The target is a pentapeptide repeat-containing protein from an unclassified Mesorhizobium.

Target sequence: MADEIDLELVRSGAKDLSRTDLRHADLTGRDFSGADFSGAKLDRIRAKDANLSGANLSSASIVGADFFHANLTAAILPSVMVAVKITPT

Starting minibinder sequence: SPSKPKEGKVKHKGFIIHFIFYKDENGDVIFIINVRPKKGKKEMTEEERKIAKKIAKKIAKKLKENENEVYREALSKKPEKAVAEFIKKILN

Co-folded model of the target and the binder:
Amino acid sequence: MADEIDLELVRSGAKDLSRTDLRHADLTGRDFSGADFSGAKLDRIRAKDANLSGANLSSASIVGADFFHANLTAAILPSVMVAVKITPT
Amino acid sequence: SPSKPKEGKVKHKGFIIHFIFYKDENGDVIFIINVRPKKGKKEMTEEERKIAKKIAKKIAKKLKENENEVYREALSKKPEKAVAEFIKKILN
């Protein structure tokens, strides 16, 4: 579960989010361009359509995080990530 | 209607493949695949990143090449297990 103080940092628009605990947070569509998430706990966040361009997620935990349609241009990630849409015929 | 995300993992040659999938509002199934070394504590080396990229690309390609089968597995009775077995098969 996310830490309430860290959620307030997100709501305030802070860009230094290093070592925050945001697990399970809904971050859909938010602008985190250039944000520092180094060492953050981001497990199972919803970050669909979020802007993470240039963000630093080194040493972050992103187990089960949903980055579908997120902008990850120039982001530093702790894993290699791919998204695939499956459309039945 | 959208479904709640389901998840699982597969281990392959010192890497962990974490996957999530869910049905979106259009009836499509979305997969998010993350590949990283099992160590977990250190940043990925350039060599590890290259290998992880190859694994991720192979999984993505095989999912797209098998859309109808993958769709059925993702909506099956035990979807996390079915998807994990599919990923294991394509990496073998």

All structures and binding effects here come from computation, not measurement.

The first candidate carries N34F. In the starting binder, the initial reference, N34 lies on strand 3, hydrogen-bonds to target S79 and touches target M81. The variant shows reduced predicted binding. The new ring meets target I62, F67 and M81, but apparently cannot repay the loss of two hydrogen bonds: the one to S79, and another between binder Y22 and target D66.

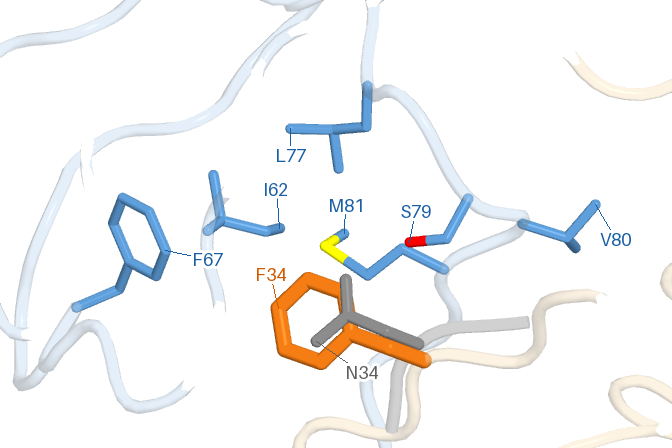
N34F, with the old side chain gray, the new one orange, and target residues including I62, F67, S79 and M81 blue. Throughout, dashed lines are the polar contacts of just the one model drawn; a bond that most other predictions lack is treated as absent in the text.

F31L+K64G alters F31 on strand 3, which pairs with the backbone of target V84 and rests on I86, and K64 on helix 1, which touches target V84 and hydrogen-bonds to the K85 backbone. Against the reference, this candidate loses on predicted affinity. Leucine keeps the pairing but touches V84 instead of I86, glycine makes no lasting contact, and the binder shifts. Either swap could be responsible.

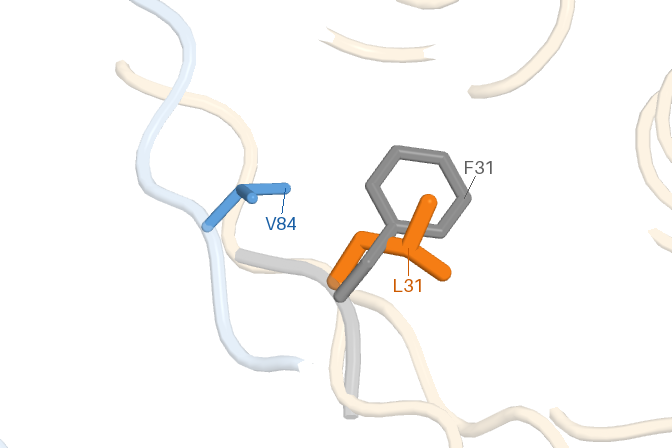
F31L beside target V84, with the old binder superimposed on the new pose.

I33S+A56R changes residues on strand 3 and helix 1 that both touch target V82, with I33 also bonding to its backbone. This form is predicted to grip far less tightly, and has no reliable bound arrangement. A hydroxyl and a long, charged side chain probably make poor surroundings for the target's valine.

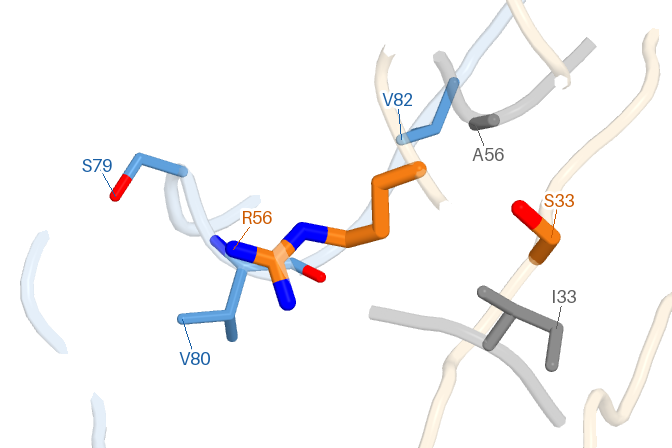
I33S+A56R near target S79, V80 and V82.

R36Y replaces a strand 3 arginine lying against target S79. Introducing it is expected to leave binding about the same, and it is not kept. Tyrosine reaches target V63 and G64, while binder H18 and I20 lose those partners and binder E7 loses its salt bridge. Gains and losses may cancel.

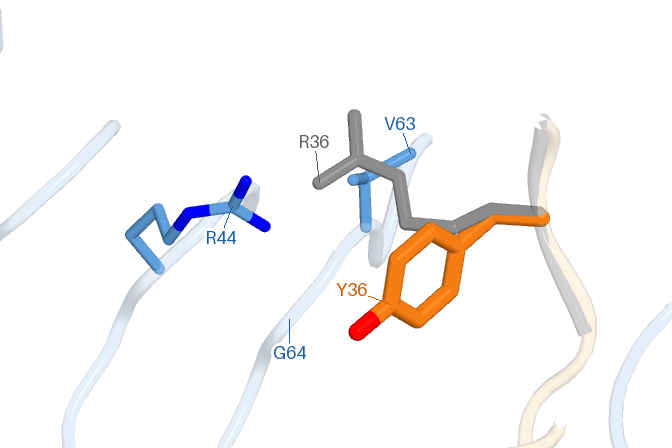
R36Y near target R44, V63 and G64, with the old binder superimposed on the new pose.

Y22Q replaces the strand 2 tyrosine that leans on and hydrogen-bonds to target D66. The variant shows weaker computed binding. Glutamine finds no stable partner, and binder I32 loses touch with target F68. The rigid ring likely positions a hydrogen-bonding group better than a flexible chain can.

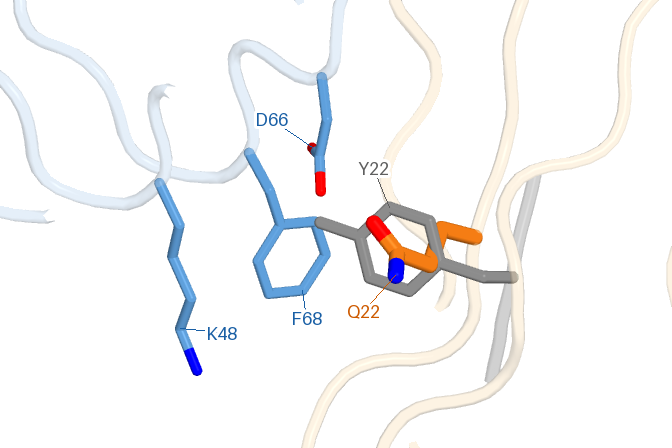
Y22Q with target K48, D66 and F68.

V29A trims a strand 3 residue whose backbone pairs with target I86. The candidate wins on predicted affinity and becomes the reference. The pairing persists, while binder E67 loses a hydrogen bond to the target T87 backbone. These contacts do not explain the gain.

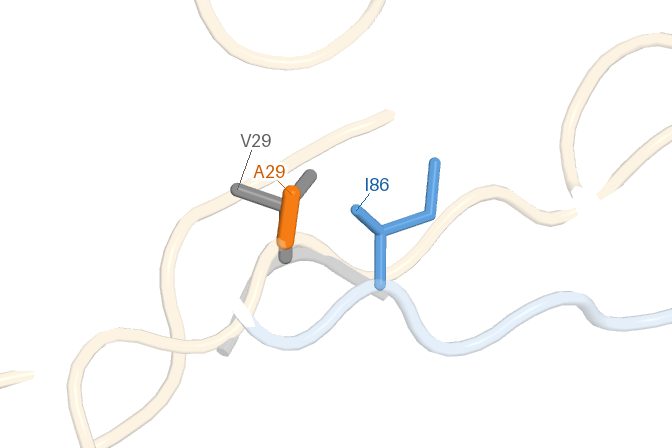
V29A beside target I86.

Y71F removes the hydroxyl from a helix 2 ring resting on target I86 and P88. This form grips about as tightly in the model, and the reference stands. Both contacts survive, suggesting that the ring does the work.

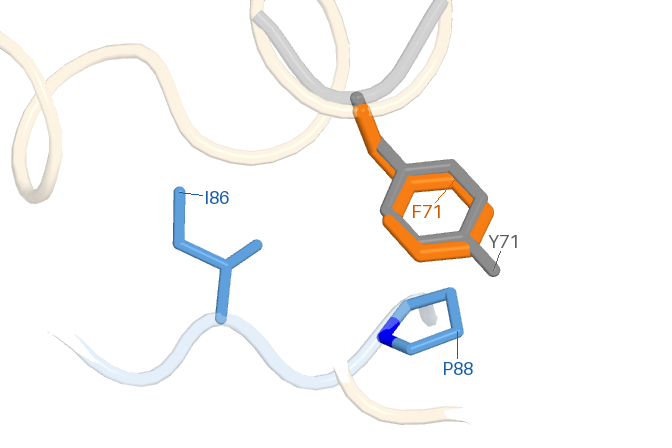
Y71F with target I86 and P88.

D24Q+K41I+A52F changes a strand 2 aspartate that grazes target K85, a loop lysine with no regular target partner, and a helix 1 alanine set against target V80. Introducing them is predicted to lower binding sharply, and no dependable complex emerges. Phenylalanine may be too bulky for the alanine's space, though its effect is not isolated.

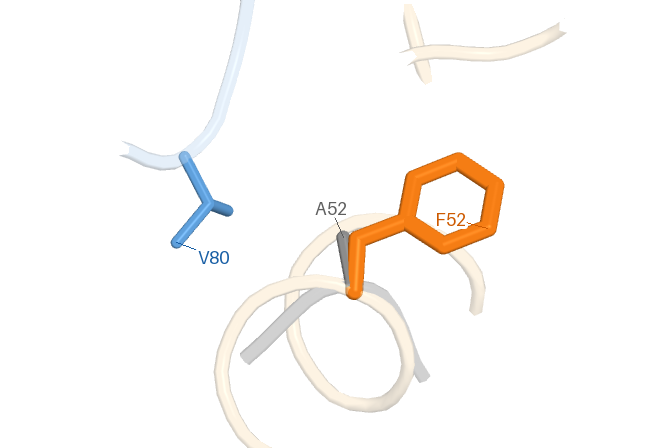
A52F beside target V80, with the variant superimposed on the earlier pose.

K41P+R49L+Y71Q alters the same loop lysine, a helix 1 arginine hydrogen-bonded to the target L77 backbone, and the ring on target I86 and P88. The candidate shows reduced modelled binding. Proline and leucine only brush target S59 and V80, respectively, and glutamine retains just I86. Binder N68 also loses a hydrogen bond to target T89. Lost hydrogen bonds and lost ring packing could both contribute.

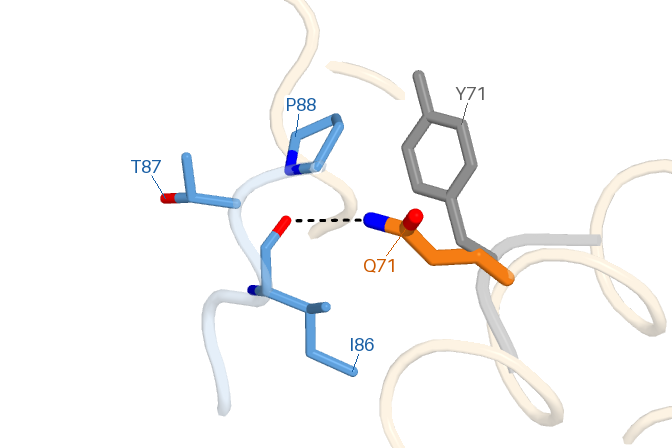
Y71Q with target I86, T87 and P88.

D24W+E67F puts aromatic rings in place of the aspartate near target K85 and a helix 2 glutamate touching target I86. Against the reference, it loses heavily on predicted affinity. The binder cannot be placed with confidence, so crowding by either ring is only a conjecture.

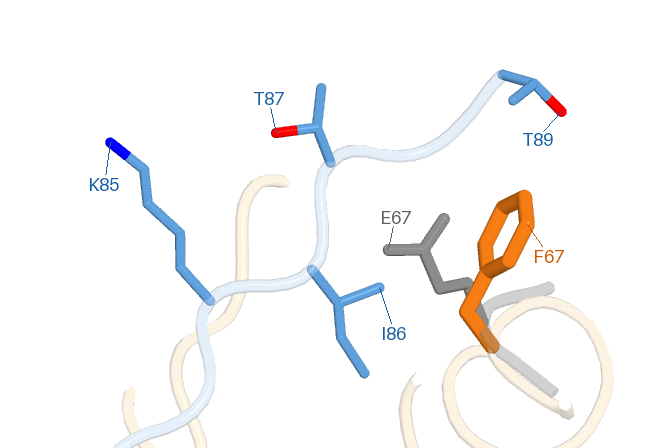
E67F near target K85, I86, T87 and T89, with the variant superimposed on the earlier pose.

F31N changes only the phenylalanine that pairs with target V84 and covers I86. This form is expected to grip far less tightly, and its position on the target is uncertain. Asparagine could make the same backbone bond, so the hydrophobic side chain probably matters, whether for covering the target or for supporting the binder's fold.

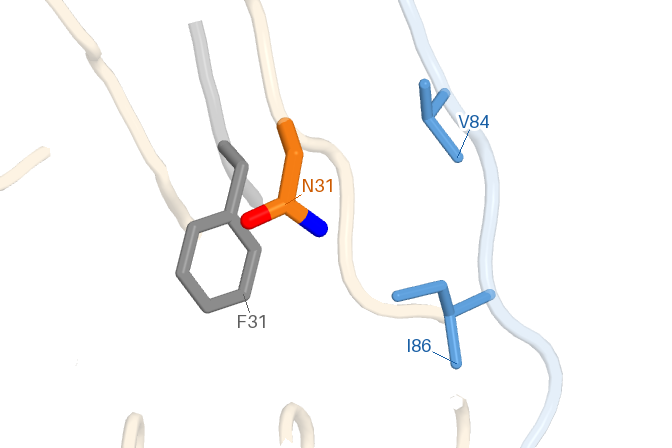
F31N with target V84 and I86.

I32M+L63M changes a strand 3 isoleucine touching target F68 and A83, and a helix 1 leucine touching target V84. Introducing the pair raises predicted binding, and both swaps join V29A in the reference. Binder M32 keeps its predecessor's partners and adds target F67, while binder M63 stays on V84. An unbranched, flexible chain may fit the aromatic patch better, although neither swap is tested alone.

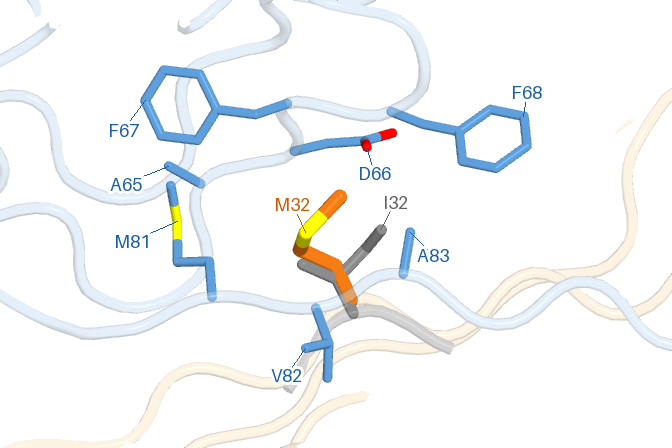
I32M among target residues including F67, F68 and A83.

E7Q+Y71F neutralizes the strand 1 glutamate that forms a salt bridge with target R44, and again removes the hydroxyl from the ring on target I86 and P88. The candidate shows greatly reduced predicted binding, with no trustworthy bound structure. Because Y71F alone was tolerated earlier, suspicion falls on the missing charge.

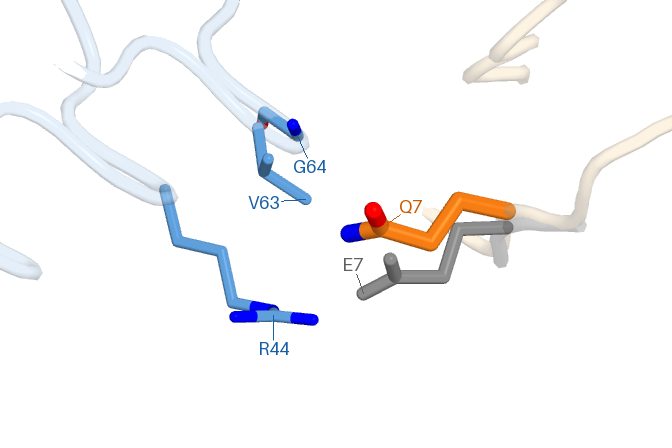
E7Q near target R44, V63 and G64, with the variant superimposed on the earlier pose.

E7Q+M32I combines the same swap opposite target R44 with reversal of the methionine on target F67, F68 and A83. It loses to the reference by a wide margin on computed affinity. Glutamine holds no lasting contact, and isoleucine touches target M81 and A83 but neither phenylalanine. Isoleucine served in earlier references, so the salt bridge is again implicated, though the reversal may add to the loss.

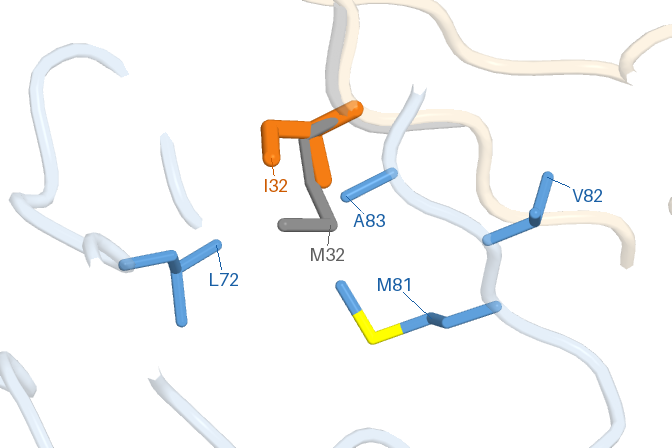
M32I near target M81, V82 and A83, with the old binder superimposed on the new pose.

V35I+A60P+E67P alters a strand 3 valine paired with the target V80 backbone, a helix 1 alanine grazing target V82 and V84, and the glutamate on target I86. This form is predicted to grip more tightly and becomes the reference. Binder I35 keeps the pairing, P60 settles against target V82 and V84, and P67 only skims target I86 and T87. Binder F31 gains packing against target V84 as binder M63 gives it up, among other adjustments. Proline often disrupts helices, but here it may fill space over the valines. The credit cannot be divided among the swaps.

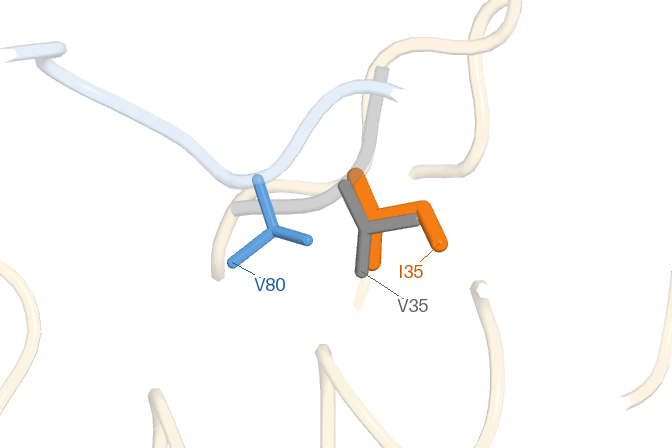
V35I beside target V80.

I30V+A52D shortens a strand 3 isoleucine touching target F68 and K85, and puts a charge in place of the alanine against target V80. Introducing them is expected to lower binding greatly, and no credible complex results. Both replacements tried at position 52 accompany large losses, consistent with a tight nonpolar site, but each comes with other swaps.

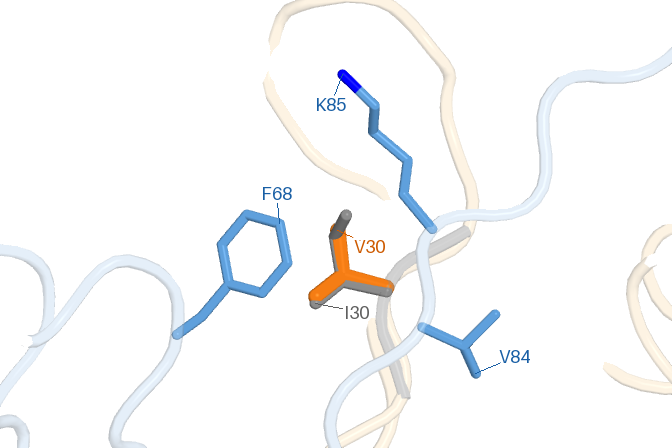
I30V near target F68, V84 and K85, with the variant superimposed on the earlier pose.

The best design overall carries V29A+I32M+V35I+A60P+L63M+E67P. It is predicted to bind far better than the starting binder, and its interface is modelled with confidence.

Final sequence: SPSKPKEGKVKHKGFIIHFIFYKDENGDAIFMINIRPKKGKKEMTEEERKIAKKIAKKIPKKMKENPNEVYREALSKKPEKAVAEFIKKILN

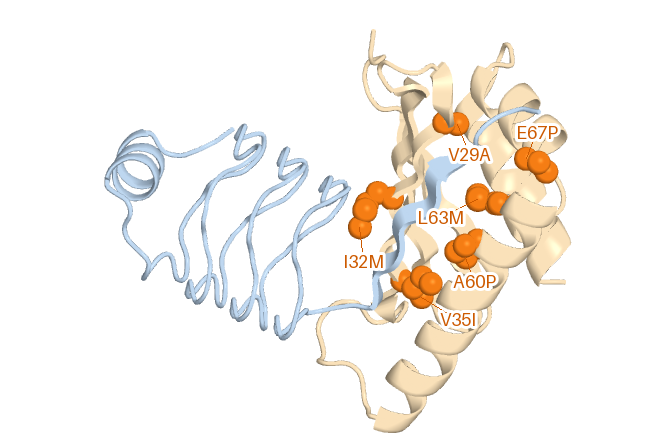
The final complex, with the target pale blue, the binder pale orange, and side chains that differ from the start as orange spheres.

The predictions favor a binder whose strand 3 pairs, through the backbone at positions 29, 31, 33 and 35, with target I86, V84, V82 and V80. Alanine is preferred to valine at 29. Nonpolar binder side chains cover this hydrophobic row: phenylalanine at 31, isoleucine at 33, small alanines at 52 and 56, and proline at 60. Binder M32 reaches target F67 and F68, though its benefit, like that of P60, is seen only alongside other swaps.

Around this core, the predictions favor a negative charge at binder position 7 for target R44, tyrosine at 22 for target D66, asparagine at 34 for target S79, and an aromatic ring at 71 for target P88. They argue against a small polar residue at 31 and against trading the hydrogen bond at 34 for bulk. Less directly, since the evidence comes from combined swaps, they also disfavor neutralizing position 7, making 33 polar, or placing large or charged side chains at 52 and 56.